# An antibody Fv against UPF0342 protein lwe2240

Target, UPF0342 protein lwe2240 from Listeria welshimeri serovar 6b: MAVNIYDLAHDLDKGIRETPEFLSLQDAYREVNENADAKAKFERFRDVQVTIQEKQMTGQEIDDETVNVAQEVAQEVQENELIVKLMEKEQAMSTIINDLNRIIMTPLQDLYNVSND

Starting Fv, numbered sequentially along each chain: VH: QVQLVQSGAEVKKPGASVKVSCKASGYTFTEYAIHWVRQAPGQGLEWVGWINILKGKTFYAQKFRGRVTMTRDTSISTAYMELSRLRSDDTAVYYCARAALSYFGPSLEYWGRGTLVTVSS VL: QAVLTQPPSVSGAPGQRVTISCTGSSSKISKGSFIHWYQQLPGTAPKLLIYGNKFRASGVPDRFSGSKSGTSASLAITGLQAEDEADYYCQSLLLRENEVVFGGGTQLTVL

Predicted complex (target, then binder):
Amino acid sequence: MAVNIYDLAHDLDKGIRETPEFLSLQDAYREVNENADAKAKFERFRDVQVTIQEKQMTGQEIDDETVNVAQEVAQEVQENELIVKLMEKEQAMSTIINDLNRIIMTPLQDLYNVSND
Amino acid sequence: QVQLVQSGAEVKKPGASVKVSCKASGYTFTEYAIHWVRQAPGQGLEWVGWINILKGKTFYAQKFRGRVTMTRDTSISTAYMELSRLRSDDTAVYYCARAALSYFGPSLEYWGRGTLVTVSS
Amino acid sequence: QAVLTQPPSVSGAPGQRVTISCTGSSSKISKGSFIHWYQQLPGTAPKLLIYGNKFRASGVPDRFSGSKSGTSASLAITGLQAEDEADYYCQSLLLRENEVVFGGGTQLTVL
Repeated sequence: MAVNIYDLAHDLDKGIRETPEFLSLQDAYREVNENADAKAKFERFRDVQVTIQEKQMTGQEIDDETVNVAQEVAQEVQENELIVKLMEKEQAMSTIINDLNRIIMTPLQDLYNVSND
Repeated sequence: QVQLVQSGAEVKKPGASVKVSCKASGYTFTEYAIHWVRQAPGQGLEWVGWINILKGKTFYAQKFRGRVTMTRDTSISTAYMELSRLRSDDTAVYYCARAALSYFGPSLEYWGRGTLVTVSS
Repeated sequence: QAVLTQPPSVSGAPGQRVTISCTGSSSKISKGSFIHWYQQLPGTAPKLLIYGNKFRASGVPDRFSGSKSGTSASLAITGLQAEDEADYYCQSLLLRENEVVFGGGTQLTVL
């Protein structure tokens, strides 16, 4: 009689949704999206960060205008308490996700032991 | 648990090269960048460079360009730093570190124990 | 020219509050820059304490806190303990140069 791994995965999904970390993240996300100014600043910040990461990964130059915009946007998000709260809650949730990924990987790590990694 | 295990201490003569390894475990190696940071005896931290593991793209501090090469072998989850034309002032502990994936730019979350490279005549 | 300037040393008695400054060069560090802090205990690798100016890394006690005003950052340690005796470094990214930079380090002595 085999365990249905996908039933367990769906239980994990439900469990994640009920954590204080996820509920706090939901609340912080809603507060940003309900504030037009905060939403616009956060979206611009994310877009700029994606652009910079793509240019760095592909070796493209980042021009002075893009650098100046990135610095301005980073200052704006740091000054917005709704956005700062959202970033804190995202980090808290990321810690939980990383812990879960580590646990999920243990069968393979055990099979290959630490020296194979 | 994230671990970065570095190769053992090296003693080299001026003009030689050294290649330090950094074996990663406990995470998906290709998803994170590896940075190299050195510390001469009694001195502060000095950034050497960074490698994007997935693409192999490298960025070096200007001071080291032309003398440093950073590579990786994804099949064994290992990053490498090679420094050539060694001088006595290259004597230092060389650390590898994994950078966080965050909006806040690179913060170095996990560090190897360091590899002492001694350059003496 | 130092990009991030820290005092070479600070000291405090057990239970006291100390602060360590990290002053950014205005030509290289902006109000939008993020400052990270590391603790290095004697004979060990550095350990991330604070990232993004003020967020504590996992497992770091709340008596450590970070702040930033303009281009200058500060690490505060309250309830100073003997085990806090270490070297402390600030760090940032120079986005235009695409280079990481560290401050010169501050030696904290607990008297």

All structures and binding changes here come from a model's predictions, not from measurements.

## 1. Light-chain F55 and L95

Light-chain F55→K/L95→G brings a large predicted loss. In the starting design, CDR-L2 residue F55 lies against target E88, and CDR-L3 residue L95 against target I52 and V67. With both replaced, the model cannot place the antibody reliably. Lost nonpolar packing is a plausible cause, though neither mutation can be singled out. The starting design remains the baseline.

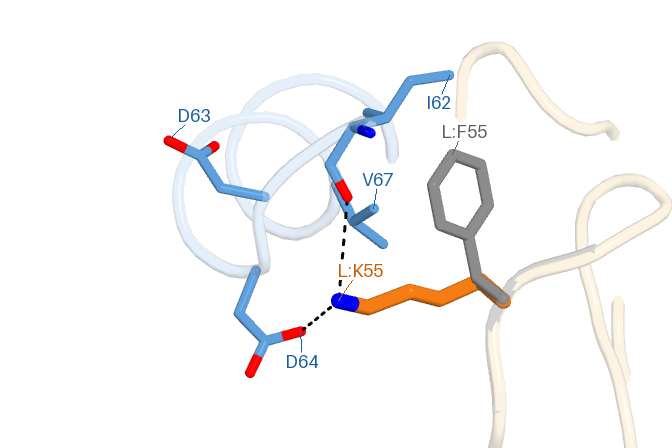
Light-chain F55→K, with the old binder laid onto the new pose, the old side chain gray, the new one orange, and target I62, D63, D64 and V67 blue. Each close-up shows one of several predicted models, with close polar atoms joined by dashes; the text follows the consensus of the predictions, so the two can differ.

## 2. Light-chain R96

With light-chain R96→V, predicted affinity decreases. This CDR-L3 arginine forms a salt bridge with target D64, packs against V67 and hydrogen-bonds to N68. The short, nonpolar valine keeps only the V67 contact, suggesting that the position needs to reach the polar residues too. The baseline keeps arginine.

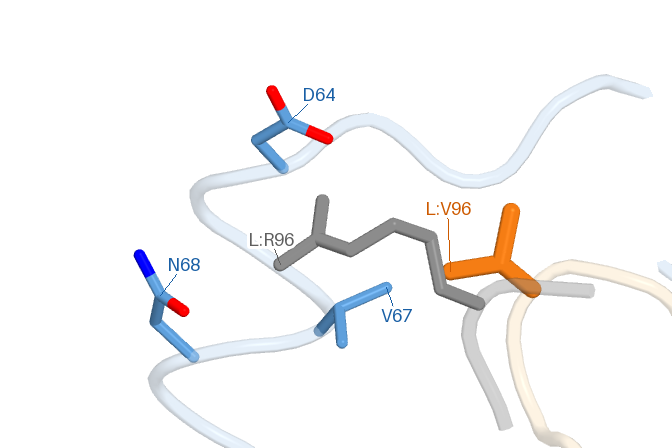
Light-chain R96→V beside target D64, V67 and N68.

## 3. Heavy-chain N52 and light-chain R96

Heavy-chain N52→V/light-chain R96→Y leaves predicted affinity about the same. In CDR-H2, valine meets target M57 as asparagine does. Tyrosine gives up the salt bridge but still reaches target D64, V67 and N68. Reach may therefore matter more than charge at light-chain 96, although the heavy-chain mutation could mask a cost. Neither is kept.

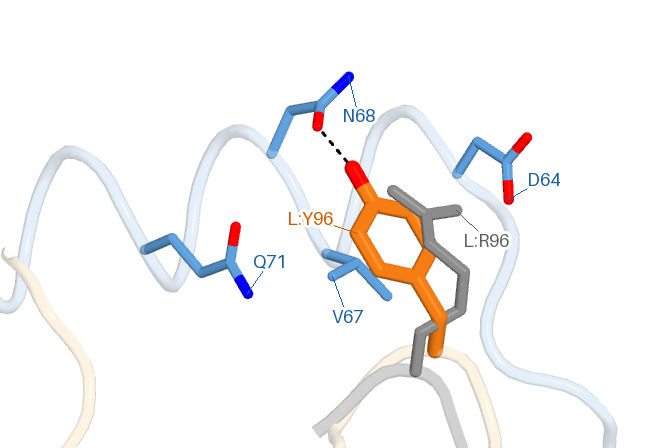
Light-chain R96→Y with target D64, V67, N68 and Q71.

## 4. Light-chain K31

Light-chain K31→L makes the antibody less likely to bind, by the model. Both side chains rest against target Q75 from CDR-L1, so the contacts do not explain the loss. Possibly a polar side chain suits the neighborhood of this glutamine better. Lysine stays.

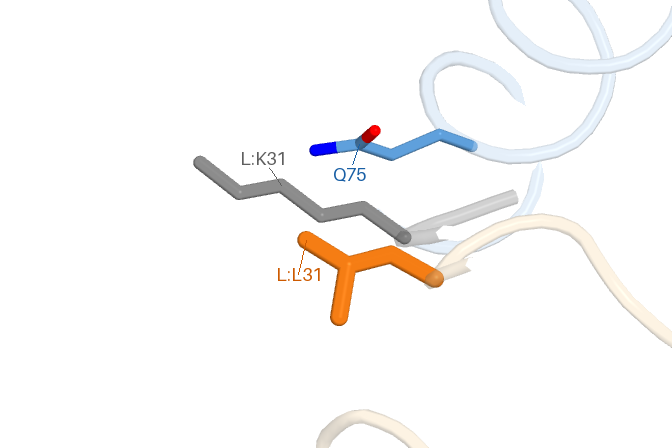
Light-chain K31→L next to target Q75.

## 5. Light-chain S33 and N53

Light-chain S33→L/N53→Q gives a predicted loss and is dropped. Serine only grazes target Q78, whereas leucine bonds to it through its backbone, and either amide at light-chain 53 also bonds to Q78. However, the antibody shifts, and light-chain F34, L95 and R96 lose their respective contacts with target A74, V67 and N68. The cost may lie in this rearrangement.

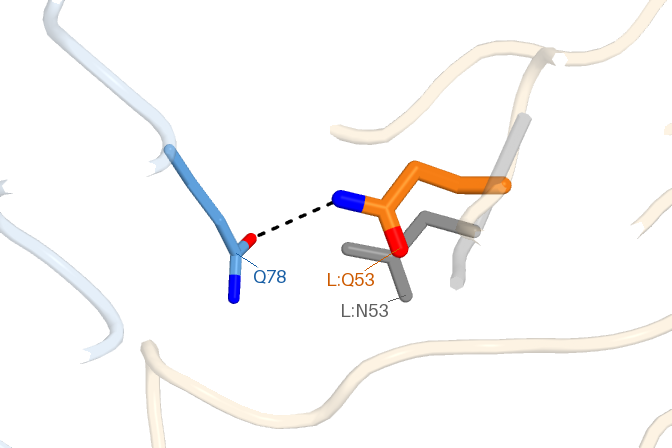
Light-chain N53→Q with target Q78.

## 6. Light-chain L95 and N98

Predicted affinity probably decreases with light-chain L95→M/N98→H. Methionine retains leucine's packing against target I52 and V67 and adds A70. Histidine, also in CDR-L3, trades a hydrogen bond to target Q56 for contact with I62, while light-chain R96 comes away from target V67. The added packing brings no evident benefit, and the baseline stands.

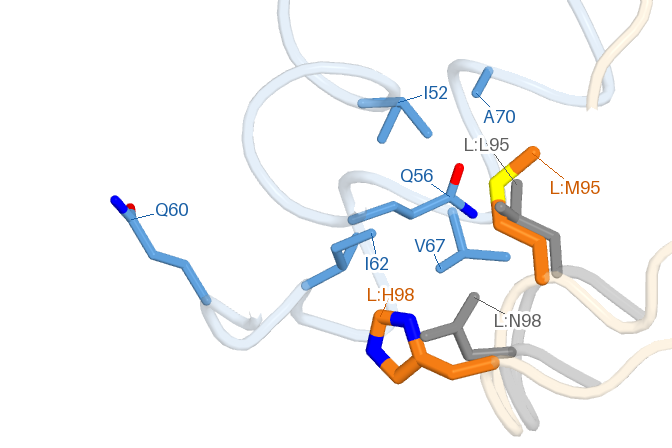
Light-chain L95→M/N98→H among target I52, Q56, I62, V67 and A70.

## 7. Heavy-chain W50

Heavy-chain W50→Y makes little difference to predicted affinity. The CDR-H2 tryptophan leans on target Q56, while the smaller tyrosine finds no lasting partner and the antibody shifts. Either that packing is dispensable or new heavy-chain contacts near the target's C-terminus compensate. Tryptophan is retained.

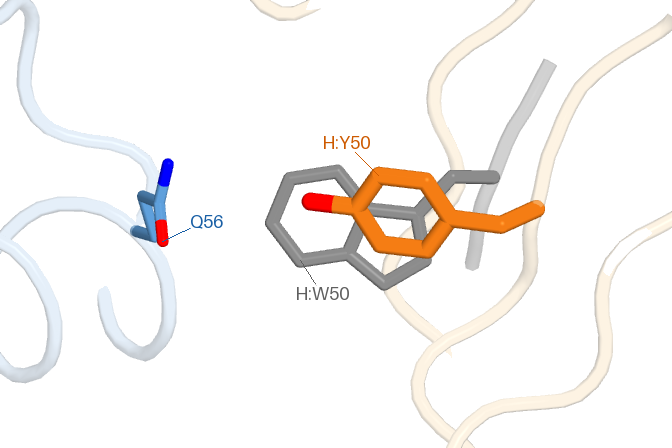
Heavy-chain W50→Y near target Q56.

## 8. Light-chain F34

After light-chain F34→N, the antibody is about as likely to bind, by the model. The CDR-L1 ring covers target A74 and Q78, and asparagine substitutes a hydrogen bond to Q78. The pose moves, and light-chain N53 loses its own bond to that glutamine. An aromatic ring seems optional here, but the baseline is unchanged.

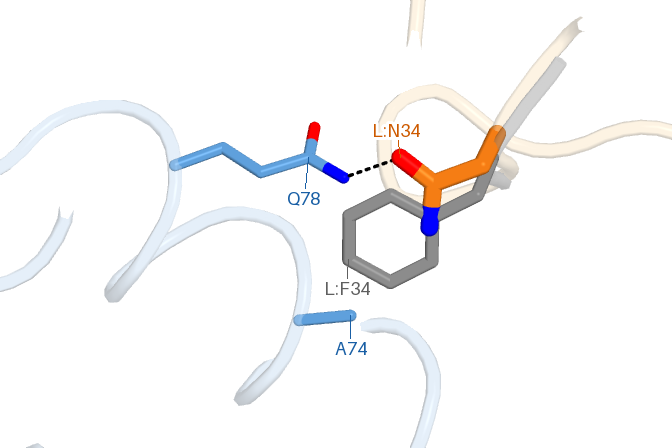
Light-chain F34→N with target A74 and Q78.

## 9. Light-chain N98

Light-chain N98→L yields no clear predicted gain or loss. Leucine cannot make asparagine's hydrogen bond to target Q56 and instead packs against Q56 and I62. Nearby, light-chain R96 loses its bond to target N68. Packing appears to roughly offset the lost polar contacts, and the mutation is not kept.

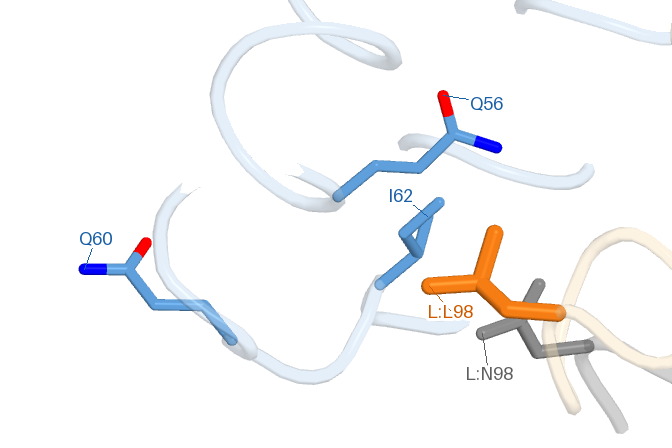
Light-chain N98→L beside target Q56, Q60 and I62.

## 10. Light-chain G32

Predicted affinity decreases sharply with light-chain G32→L. This CDR-L1 glycine bonds to target Q78 through its backbone, and the leucine variant has no dependable predicted arrangement on the target. Such a close approach may leave no room for a bulky side chain, or the loop may need glycine's flexibility. Glycine stays.

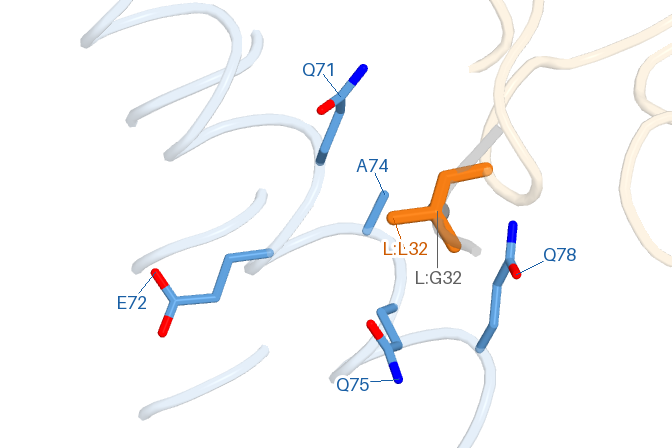
Light-chain G32→L with target Q71, E72, A74, Q75 and Q78.

## 11. Light-chain N98

Light-chain N98→Q produces a predicted gain and becomes the baseline. Glutamine, one methylene longer, exchanges the bond to target Q56 for packing against I62 in a target loop. Elsewhere, heavy-chain Y103 gains contact with target E90, and light-chain R96 loses its bond to target N68. Leucine and histidine also reach I62, so that contact alone does not explain the gain. Length combined with a flexible polar tip may be what helps.

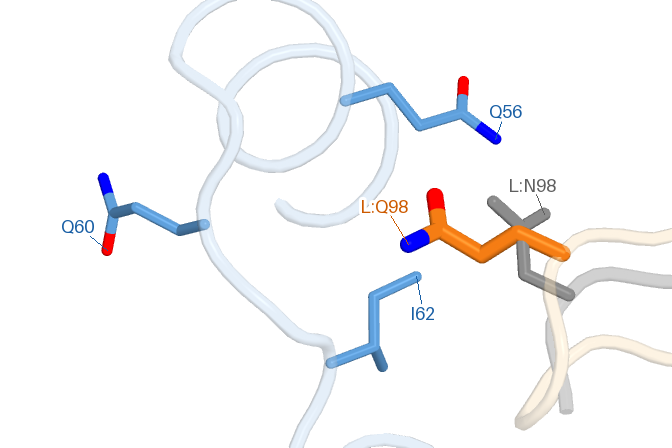
Light-chain N98→Q beside target Q56, Q60 and I62.

## 12. Light-chain L95 and Q98

A slight predicted loss follows light-chain L95→I/Q98→N. Isoleucine, branched nearer the backbone, holds target V67 but misses I52. Asparagine returns from target I62 to Q56, and heavy-chain Y103 loses contacts with target F42, M87 and E90. Undoing the previous round could account for the decline, so isoleucine's own effect is unclear. The baseline holds.

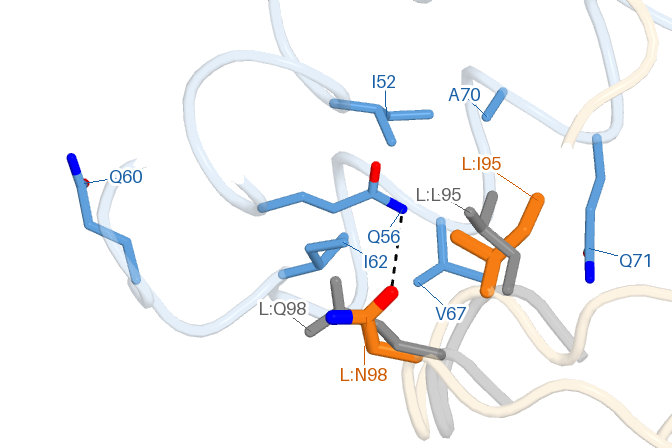
Light-chain L95→I/Q98→N among target I52, Q56, I62 and V67.

## 13. Heavy-chain N52 and light-chain K31

Predicted affinity holds roughly steady with heavy-chain N52→I/light-chain K31→R. Isoleucine touches target Q56 as well as M57, and arginine adds a hydrogen bond to the existing packing against target Q75. Alongside round 4, this fits a preference for a long polar or positive side chain at light-chain 31. Neither mutation is adopted.

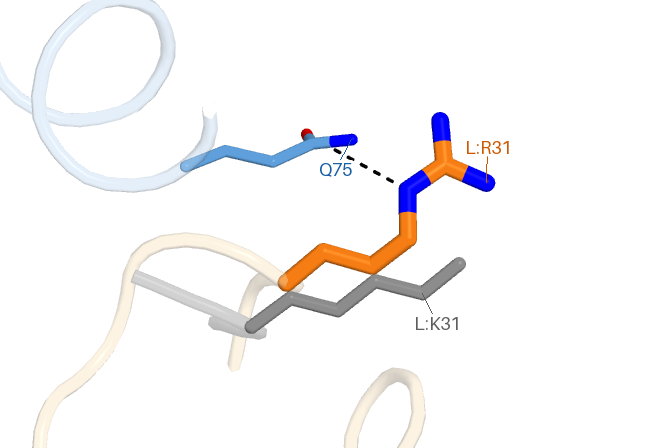
Light-chain K31→R next to target Q75.

## 14. Heavy-chain Y103

With heavy-chain Y103→R, predicted affinity increases. The CDR-H3 tyrosine sits against target F42, F45, R46, M87 and E90 and hydrogen-bonds to E90. Arginine preserves that packing, forms a salt bridge with E90, and bonds to target Q49 through both backbone and side chain. It likely suits this helical surface because its long stem can lie along nonpolar residues while its charged tip meets polar ones. The mutation joins the baseline.

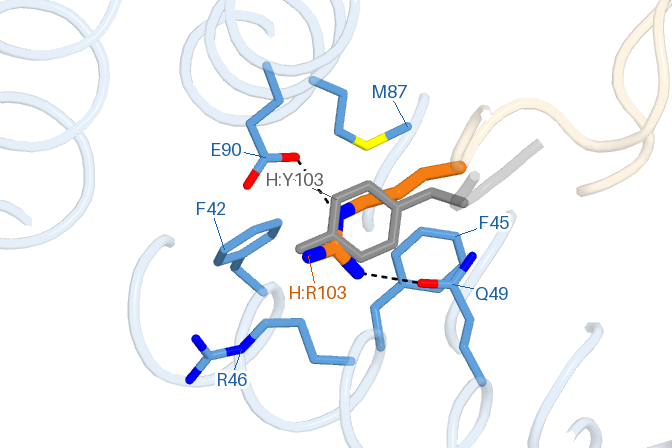
Heavy-chain Y103→R among target F42, F45, R46, Q49, M87 and E90.

## 15. Light-chain S30 and E97

Light-chain S30→G/E97→S is about neutral for predicted affinity. Removing the CDR-L1 serine side chain leaves only a faint contact with target Q71, and neither residue at light-chain 97 engages the target consistently. Both side chains appear to contribute little, and the pair is set aside.

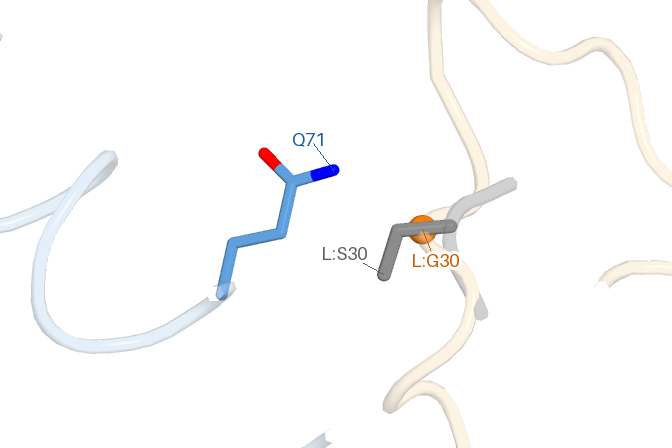
Light-chain S30→G near target Q71.

## 16. Light-chain N53 and K54

By the model, light-chain N53→Q/K54→Y leaves the antibody about as likely to bind. Glutamine preserves the hydrogen bond to target Q78, while tyrosine loses lysine's marginal contact with target V84. Tolerance of N53→Q here hints that S33→L causes the loss in round 5, though the backgrounds differ. The baseline is unchanged.

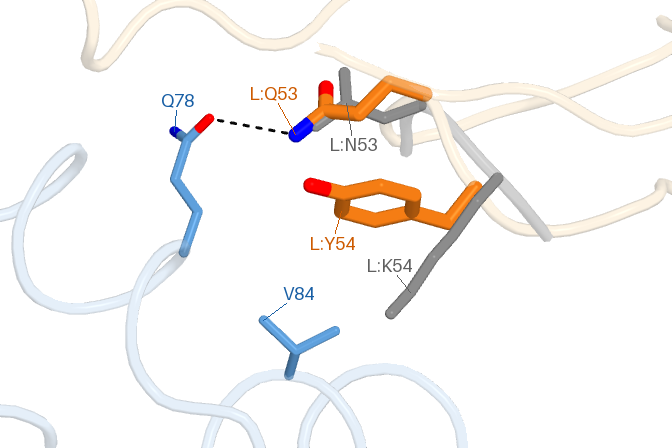
Light-chain N53→Q/K54→Y with target Q78 and V84.

## 17. Heavy-chain W50 and L101

Heavy-chain W50→M/L101→H scarcely moves predicted affinity and is not kept. In this baseline, tryptophan only brushes target Q56 and M57, and methionine makes no persistent contact. The CDR-H3 leucine skims target Q91, S94 and N98, and histidine only Q91. Such light contacts probably leave little to lose.

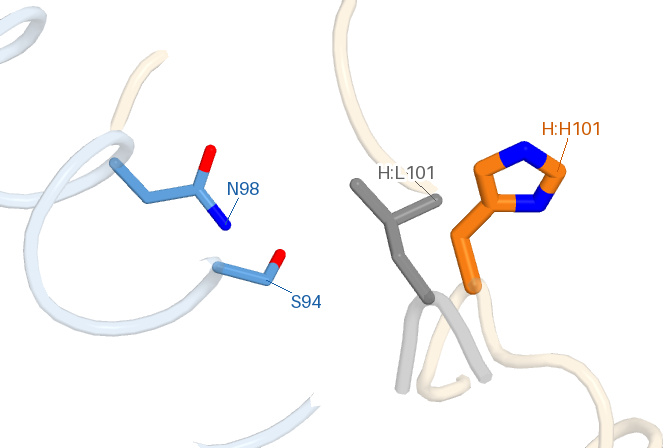
Heavy-chain L101→H near target S94 and N98.

## 18. Heavy-chain N52 and light-chain L93

Heavy-chain N52→V/light-chain L93→F gives a slight predicted gain, and both enter the baseline. Valine keeps the contact with target M57, and the CDR-L3 phenylalanine just reaches target Q56, where leucine has no regular partner. The antibody shifts, moving heavy-chain K55 and K57 from target M57 to T58 and G59. This reseating may help, but neither mutation can take the credit alone.

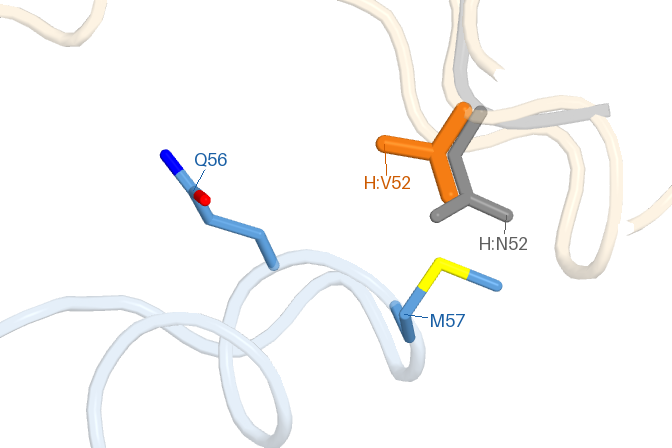
Heavy-chain N52→V with target Q56 and M57, the old binder laid onto the new pose.

## 19. Light-chain K54 and A57

Predicted affinity increases slightly with light-chain K54→I/A57→P, and both are kept. In the current baseline, lysine packs against target E88 and forms a salt bridge with it, whereas isoleucine retains only the packing. Neither residue at light-chain 57 holds a target contact. Elsewhere, light-chain S33 gains a backbone bond to target Q78, and heavy-chain R103 leaves target M87. These contacts do not clearly explain the gain, though proline might stiffen CDR-L2.

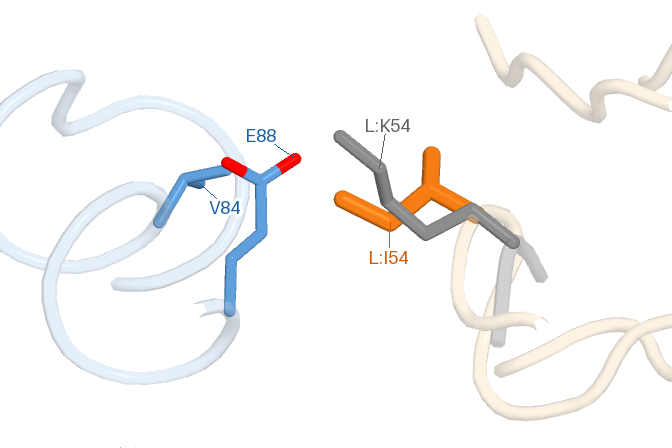
Light-chain K54→I beside target V84 and E88.

## What this target wants from a binder

The best design carries heavy-chain N52→V/Y103→R and light-chain K54→I/A57→P/L93→F/N98→Q. It shows a large predicted gain over the start, with a confidently modelled interface.

Final sequence: VH: QVQLVQSGAEVKKPGASVKVSCKASGYTFTEYAIHWVRQAPGQGLEWVGWIVILKGKTFYAQKFRGRVTMTRDTSISTAYMELSRLRSDDTAVYYCARAALSRFGPSLEYWGRGTLVTVSS VL: QAVLTQPPSVSGAPGQRVTISCTGSSSKISKGSFIHWYQQLPGTAPKLLIYGNIFRPSGVPDRFSGSKSGTSASLAITGLQAEDEADYYCQSFLLREQEVVFGGGTQLTVL

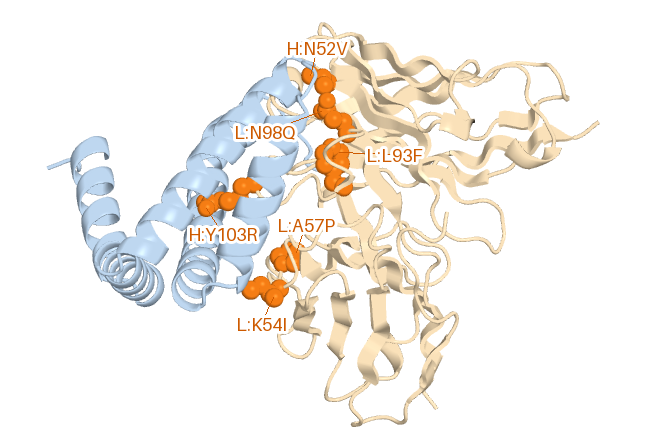
The whole final complex, with the target pale blue, the binder pale orange and the side chains that differ from the start as orange spheres.

The predictions most clearly favor long side chains with polar ends at heavy-chain 103 and light-chain 98. In the final complex, heavy-chain R103 lies against target F45 and Q49 and pairs with E90. Light-chain Q98 rests on target I62 and bonds to the backbone of Q60.

Around target Q75 and Q78, the predictions favor lysine or arginine at light-chain 31, glycine at 32, and a CDR-L1 backbone close enough to hydrogen-bond. Near target I52, D64 and V67, they favor keeping leucine at light-chain 95 and a large polar side chain at 96. Heavy-chain F104 and light-chain F55 supply aromatic packing around target M87, though neither is tested alone. Heavy-chain 50, 52 and 101 and light-chain 30, 34 and 97 appear more forgiving.

The model argues against bulk at light-chain 32, aliphatic replacements at 31 or 96, and stripping the nonpolar side chains from 55 and 95 together. Extra contacts alone do not reliably increase predicted affinity.